The target is a WYL domain-containing protein from Chitinimonas taiwanensis.

Target sequence: MPRIDVRRIALFGRYLEFDQVLQRITYREVWVLGVKITRCWHYDQVKELVYPKNIDRLEWIVFLFHDGKMLKLEARNFFISEVLELANEYMPNAPSRQVRSAIEVYQYDED

Starting minibinder sequence: GINPLLYAYVERAYADALMRARREYEEARRRGERLTPREGNRRIMIRARQILINELPVDPEELLEIFRRAEPDMDEETYRILREAAERRRRQ

The predicted pose of the binder on its target:
């Protein structure tokens, strides 16, 4: 299927957008009074994608940024397999790390 | 406008319904259901919203309004399916 310039995914009030032209991720939360949160990152700000070792049970993914901040997405809000597919398509050079549990991500980020 | 407390209640219930719909789909897949990943995810999404329409003690019309507010990009076919579910509940 041909790649398009902008791809957006969402389930309920939270969405993620990949922009090939701007090389940018946008995360947005929509609430009853309008847009609550908008956060943007260039692809080169992504240090690492972290997700579970068992890819048959992709329940979360973390975008870890070079400044130590992170974006955590969970299966109750996103189809994590689609997030990973889009990240691989739009950010093919981003490194990834698979872990056994979410604690291993948090241990790295607590300091 | 939409009541903020109702919106928050529906948002929480939707997350739970999504997990239930995913479990139902995984069980169906183990029994031989064959869908592409995209088709499966769409089925899970629609089922979760149907669960809310059928089970939450909320007027189906208010639920549809909340779904549109939370997901303004919802395609017309999906919305039509959900509206049919709401109409069926009202006739019961």
């Amino acid at each position: 299927m041909p790649r398009i310039d902008v791809r957006r995914i969402a389930l309920f009030g939270r969405y993620l957008e990949f922009d090939q032209v701007l090389q940018r991720i946008t995360y947005r939360e929509v609430w009853v009074l309008g847009v609550k949160i908008t956060r943007c990152w260039h692809y080169d700000q992504v240090k690492e994608l972290v997700y579970p070792k068992n890819i048959d049970r992709l329940e979360w993914i973390v975008f870890l940024f070079h400044d130590g901040k992170m974006l955590k997405l969970e299966a109750r809000n996103f189809f994590i397999s689609e997030v990973l597919e889009l990240a691989n398509e739009y950010m093919p050079n981003a490194p990834s790390r698979q872990v056994r549990s979410a604690i291993e991500v948090y241990q790295y980020d607590e300091d | 406008g939409i009541n903020p407390l109702l919106y928050a209640y529906v948002e929480r219930a939707y997350a739970d319904a999504l997990m239930r719909a995913r479990r139902e789909y995984e069980e169906a897949r183990r029994r031989g259901e064959r869908l592409t990943p995209r088709e499966g995810n769409r089925r899970i999404m629609i089922r979760a919203r149907q669960i809310l329409i059928n089970e939450l003690p909320v007027d189906p019309e208010e639920l549809l309004e909340i779904f549109r507010r939370a997901e303004p990009d919802m395609d017309e076919e999906t919305y039509r399916i959900l509206r049919e579910a709401a109409e069926r509940r009202r006739r019961q």

All structures and binding effects described here are model predictions, not experimental findings.

The first mutant, I2K, replaced a binder loop isoleucine that rested against target Val32. Its predicted effect, relative to the starting design, was to reduce binding. No reliable bound structure emerged, but a charged lysine was probably a poor partner for valine's hydrophobic side chain.

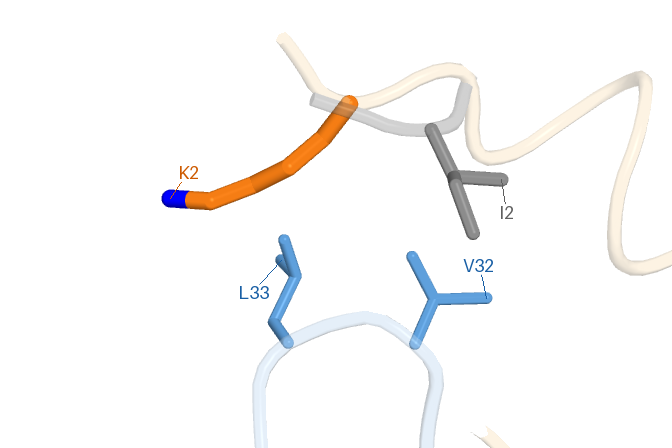
I2K beside target Val32 and Leu33, with the old side chain in gray, the new one in orange and target residues in blue. These views use one predicted model apiece and draw its polar contacts as dashes; some don't hold up in repeat predictions, and the text doesn't count them.

Y7E+E11R changed the binder's first helix, where Tyr7 lay against target Phe12, Trp31 and Val32, and Glu11 touched Phe12 and formed a salt bridge with target Arg14. Weaker binding was computed, with no dependable pose. Putting a charge against hydrophobic residues could have been costly, as could facing one arginine with another.

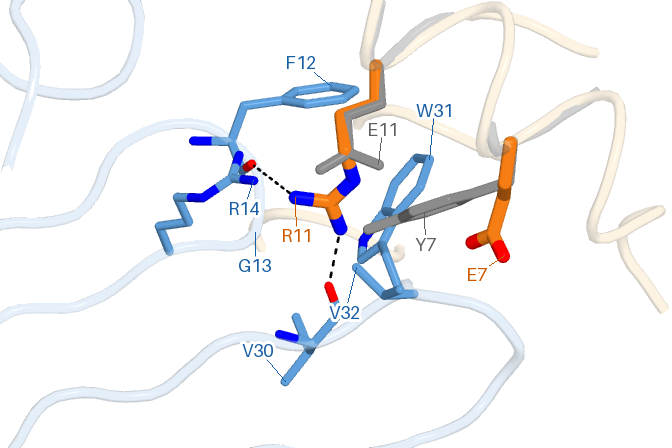
Y7E+E11R with target Phe12, Arg14, Trp31 and Val32.

In R69Y+E71V, the binder gave up Arg69, a third-helix residue hydrogen-bonded to the backbone of target Val32, and Glu71, a loop residue that grazed target Leu11. The predicted outcome was a gain of affinity, and this mutant became the current lead. Tyr69 packed against target Val30, Trp31 and Val32 and hydrogen-bonded to the Trp31 backbone, while Val71 only brushed Leu11 and Phe12. An aromatic ring covering a hydrophobic loop was a plausible explanation, though neither mutation was tested alone.

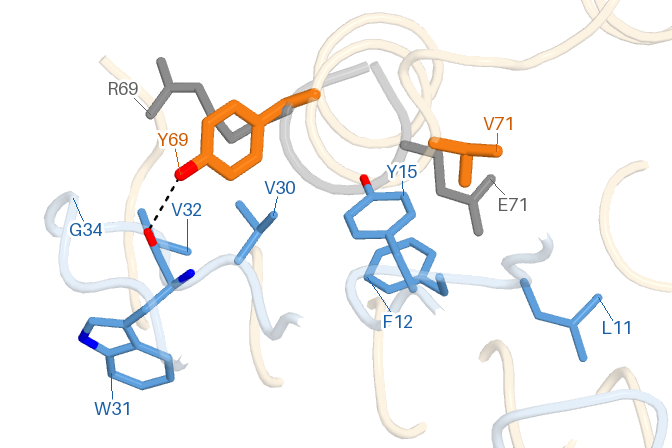
R69Y+E71V with target Leu11, Phe12, Val30, Trp31 and Val32.

I2L+E11T revisited the binder's Ile2, on target Val32, and Glu11, on target Phe12 and Arg14. The model expected this pair to lower affinity relative to the current lead. Leu2 and Thr11 made only glancing contact with Val32 and Phe12, respectively, and the salt bridge disappeared. Looser packing may have outweighed a new hydrogen bond from binder Tyr69 to the backbone of target Gly34.

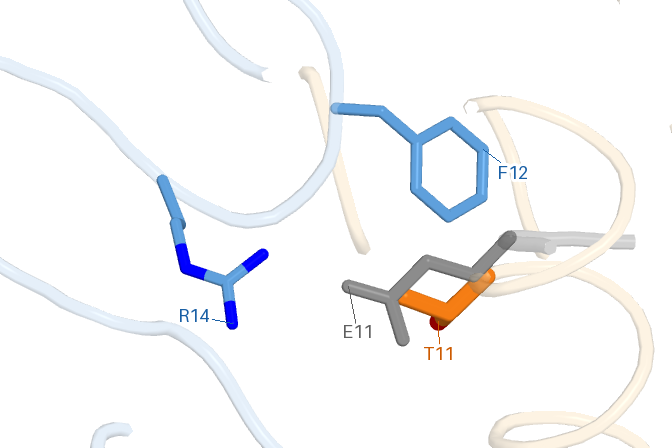
E11T with target Phe12 and Arg14.

M45F altered the binder's second helix, where Met45 nestled against target Leu11 and Phe79. Binding was computed to be far weaker, and the mutant could not be placed with confidence. Phenylalanine suits such neighbors chemically, so its rigid ring may have been hard to accommodate in this particular binder sequence.

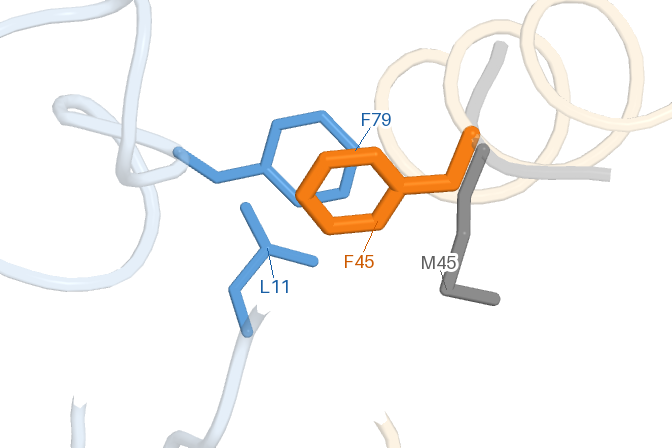
M45F with target Leu11 and Phe79.

R38K+F67P involved binder Arg38, in the second helix, which paired with target Glu85 while lying near the like-charged Arg7, and binder Phe67, in the third, which contacted target Phe12. A loss of affinity was predicted. The binder adopted a different pose, with Lys38 against target Glu110 and Pro67 making no lasting contact. Proline removed an aromatic partner for Phe12 and probably disturbed the helix, although the lysine may also have contributed.

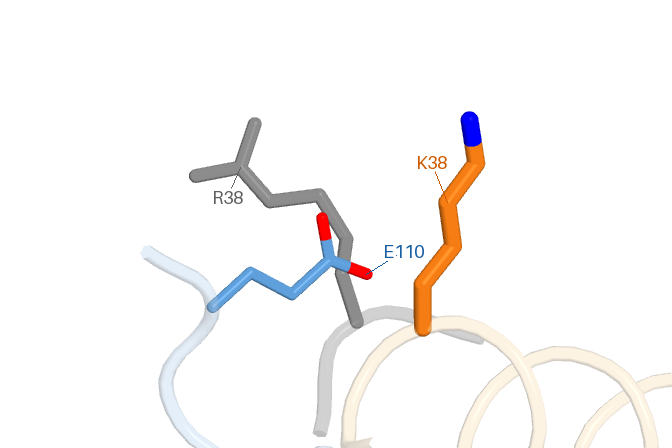
R38K with target Glu110, the old binder laid onto the new pose.

L18S+I66L exchanged Leu18 in the binder's first helix, lightly touching target Leu11, Arg76 and Phe79, and Ile66 in its third, resting on target Phe12. The modelled effect was to reduce binding, and no convincing complex formed. Serine may have left a hydrophobic gap, or leucine's different branching may have fitted less well.

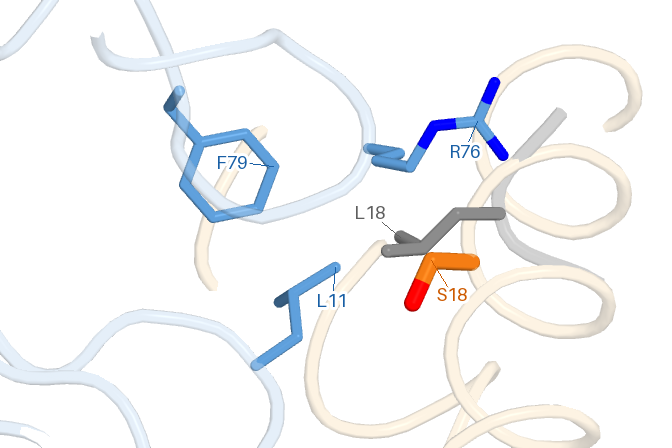
L18S with target Leu11, Arg76 and Phe79.

I2M returned to the binder's isoleucine on target Val32. Computed binding was essentially unaltered, and the current lead was retained. Methionine preserved the contact, suggesting that another hydrophobic side chain could serve here provided it still packed against the valine.

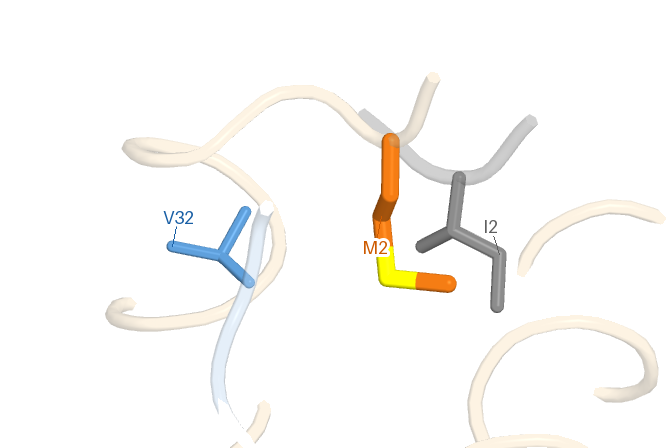
I2M with target Val32.

A48S changed an alanine in the binder's second helix that had no persistent contact with the target. The prediction was a gain of affinity, making this mutant the current lead. Ser48 had no regular target partner either, so the contacts did not explain the gain. An indirect effect on the binder's own packing was possible.

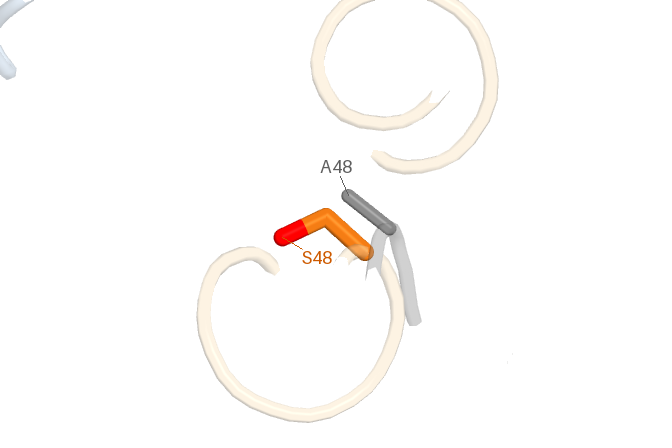
A48S, with no target residue near enough to be drawn.

R38N+D73G removed two charged binder residues: Arg38, salt-bridged to target Glu85, and Asp73, a loop residue salt-bridged to target Arg8. Together, the mutations were expected to weaken binding. Asn38 only skimmed Glu85, and Gly73 held no stable contact. Binder Arg22 also came off target Phe79, and binder Asn41 lost its hydrogen bond to target Glu82. The two charge pairs may have helped keep neighboring contacts aligned.

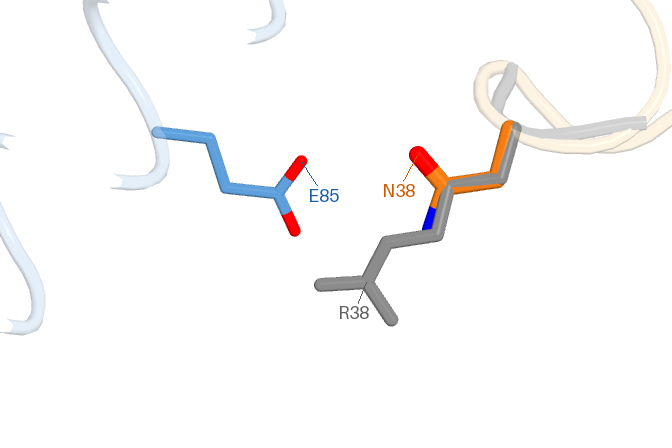
R38N with target Glu85.

N41H+P72D replaced Asn41 in the binder's second helix, which lay on target Phe79 and hydrogen-bonded to Glu82, and the binder's loop residue Pro72, which sat against target Tyr15. Much weaker binding was computed, without a trustworthy pose. Histidine might not have reproduced asparagine's compact hydrogen-bonding geometry, while aspartate gave up proline's rigidity and nonpolar surface.

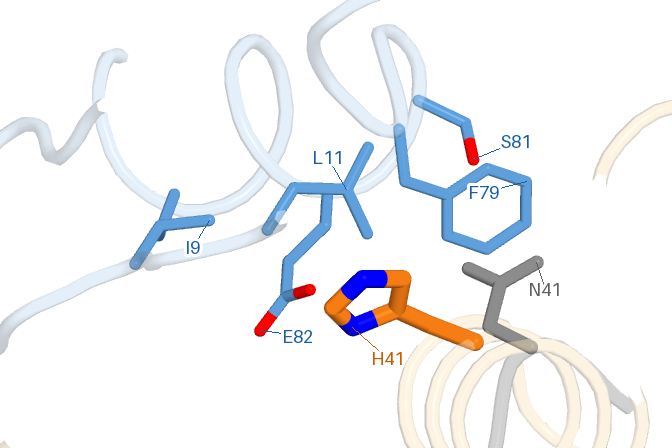
N41H with target Leu11, Phe79, Ser81 and Glu82.

E11Q+R49N neutralized binder Glu11, the partner of target Phe12 and Arg14, and shortened binder Arg49, which reached from the second helix to hydrogen-bond with the backbone of target Leu11. The predicted outcome was a large loss of affinity. Gln11 stayed on Phe12 without the salt bridge, and Asn49 lost steady contact, probably for lack of reach. Elsewhere, binder Met19 met target Arg76 and binder Arg22 left target Phe79. The cost could not be divided between the mutations.

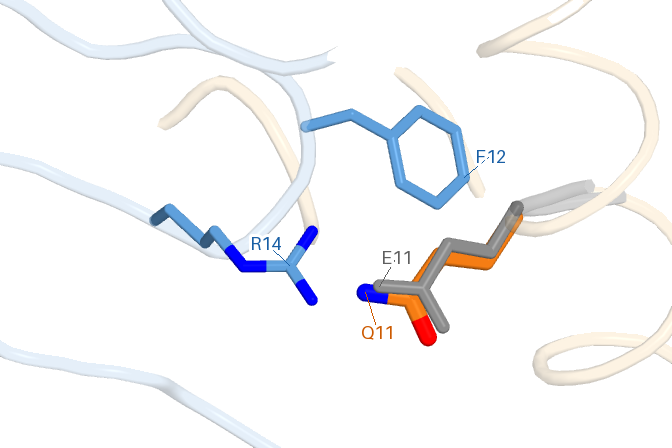
E11Q with target Phe12 and Arg14.

R22I+N41D changed both Asn41, the binder's link to target Phe79 and Glu82, and Arg22 in its first helix, which packed against target Ala75 and Phe79 and hydrogen-bonded to the backbones of Ala75 and Phe78. The modelled effect was a sharp reduction in binding, with the pose left uncertain. Isoleucine's side chain cannot donate hydrogen bonds, and aspartate would likely have been repelled by Glu82.

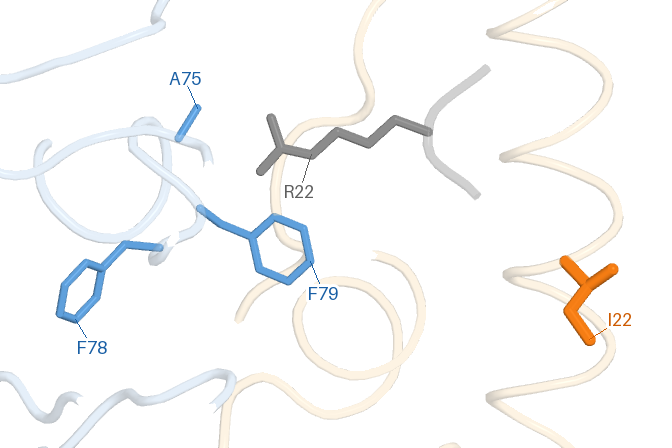
R22I with target Ala75, Phe78 and Phe79, the mutant laid onto the earlier design's pose.

M45F+E62T again replaced the binder's methionine on target Leu11 and Phe79, along with Glu62, a third-helix residue with no consistent target contact. Tighter binding was computed, and this mutant became the current lead. Phe45 packed against both Leu11 and Phe79, while Thr62 remained unengaged. The gain came despite the loss of binder Glu11's salt bridge to target Arg14, binder Ile66's contact with target Phe12, and a hydrogen bond from binder Ala70's backbone to target Tyr15. Since M45F had fared badly before, Ser48, Thr62 or both may have helped the binder accommodate the ring, though the contacts did not show how.

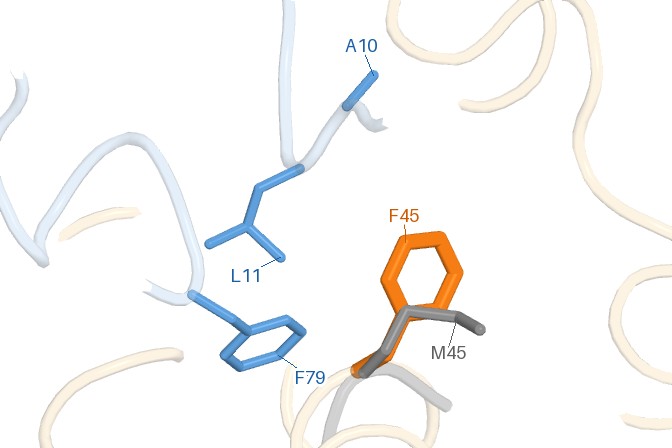
M45F with target Ala10, Leu11 and Phe79.

N41E+R49L substituted binder Asn41, in contact with target Phe79 and Glu82, and binder Arg49, bonded to the backbone of target Leu11. A steep loss of affinity was predicted. The pose shifted: Glu41 stayed on Phe79 but hydrogen-bonded to target Ile80 and Ser81 instead of Glu82, and Leu49 found no steady partner. Binder Glu26 and Arg29 gained salt bridges to target Arg57 and Asp56, respectively, although Glu26 also neared the like-charged Glu59. Binder Pro4 left target Val32, and binder Arg22 left target Ala75 and Phe79. The new polar contacts apparently could not compensate for those surrendered.

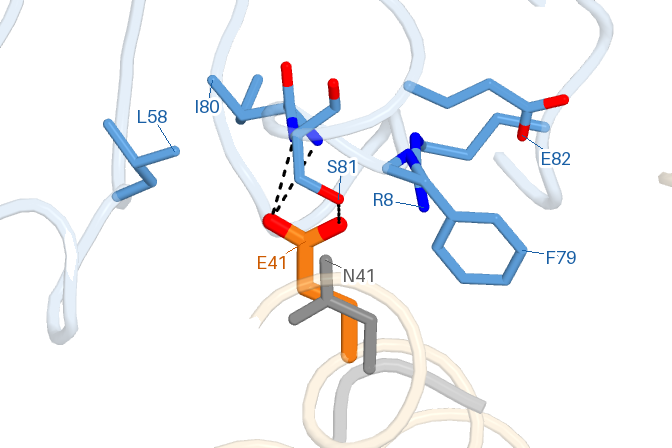
N41E with target Phe79, Ile80, Ser81 and Glu82, the old binder laid onto the new pose.

Y14M replaced a tyrosine in the binder's first helix that covered target Leu11 and Phe12. The model indicated essentially no effect on binding, so the current lead stood. Met14 contacted only Phe12, while binder Ile66 regained Phe12 and binder Leu18 lost target Arg76. These packing changes may have roughly cancelled.

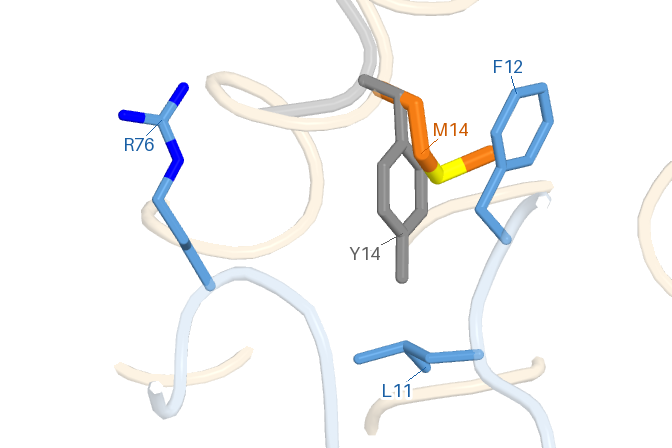
Y14M with target Leu11, Phe12 and Arg76.

The best design overall carried M45F+A48S+E62T+R69Y+E71V. It was predicted to bind far better than the starting design, with a confidently modelled interface.

Final sequence: GINPLLYAYVERAYADALMRARREYEEARRRGERLTPREGNRRIFIRSRQILINELPVDPETLLEIFRYAVPDMDEETYRILREAAERRRRQ

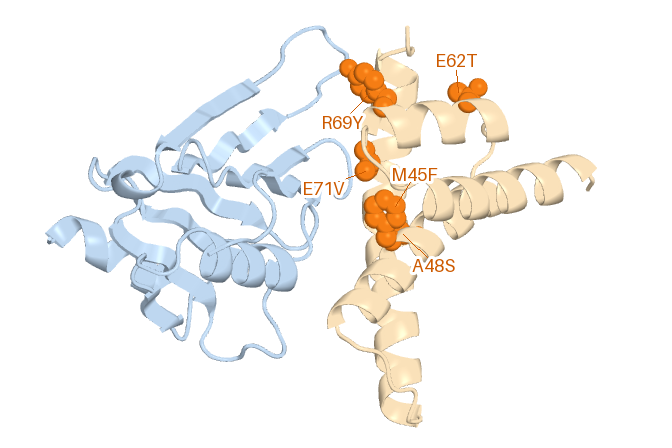
The final complex, with the target in pale blue, the binder in pale orange and side chains that differ from the start as orange spheres.

Against this target, the predictions favored nonpolar coverage of three areas. Target Leu11 and Phe12 were enclosed mainly by binder Tyr7, Val10, Tyr14, Leu18, Phe45, Phe67 and Ala70. The target's Val30 to Leu33 loop met binder Pro4, Tyr7 and Tyr69, and target Phe79 met binder Ile44 and Phe45. Methionine was tolerated at binder positions 2 and 14, while phenylalanine at 45 depended on the surrounding sequence.

Around that core, the predictions favored long hydrogen-bond donors at binder positions 22 and 49 to reach the target backbone, and a small neutral amide at 41 for target Glu82. They also favored binder Arg38 and Asp73 opposite target Glu85 and Arg8, whereas the salt bridge to target Arg14 could be spared. Most of these preferences were inferred from paired mutations. The changes to avoid, on these predictions, were new charges against the hydrophobic patches, proline in a contacting helix, acidic residues facing target Glu82, and side chains unable to maintain the hydrogen bonds to the target backbone at Leu11 and Ala75.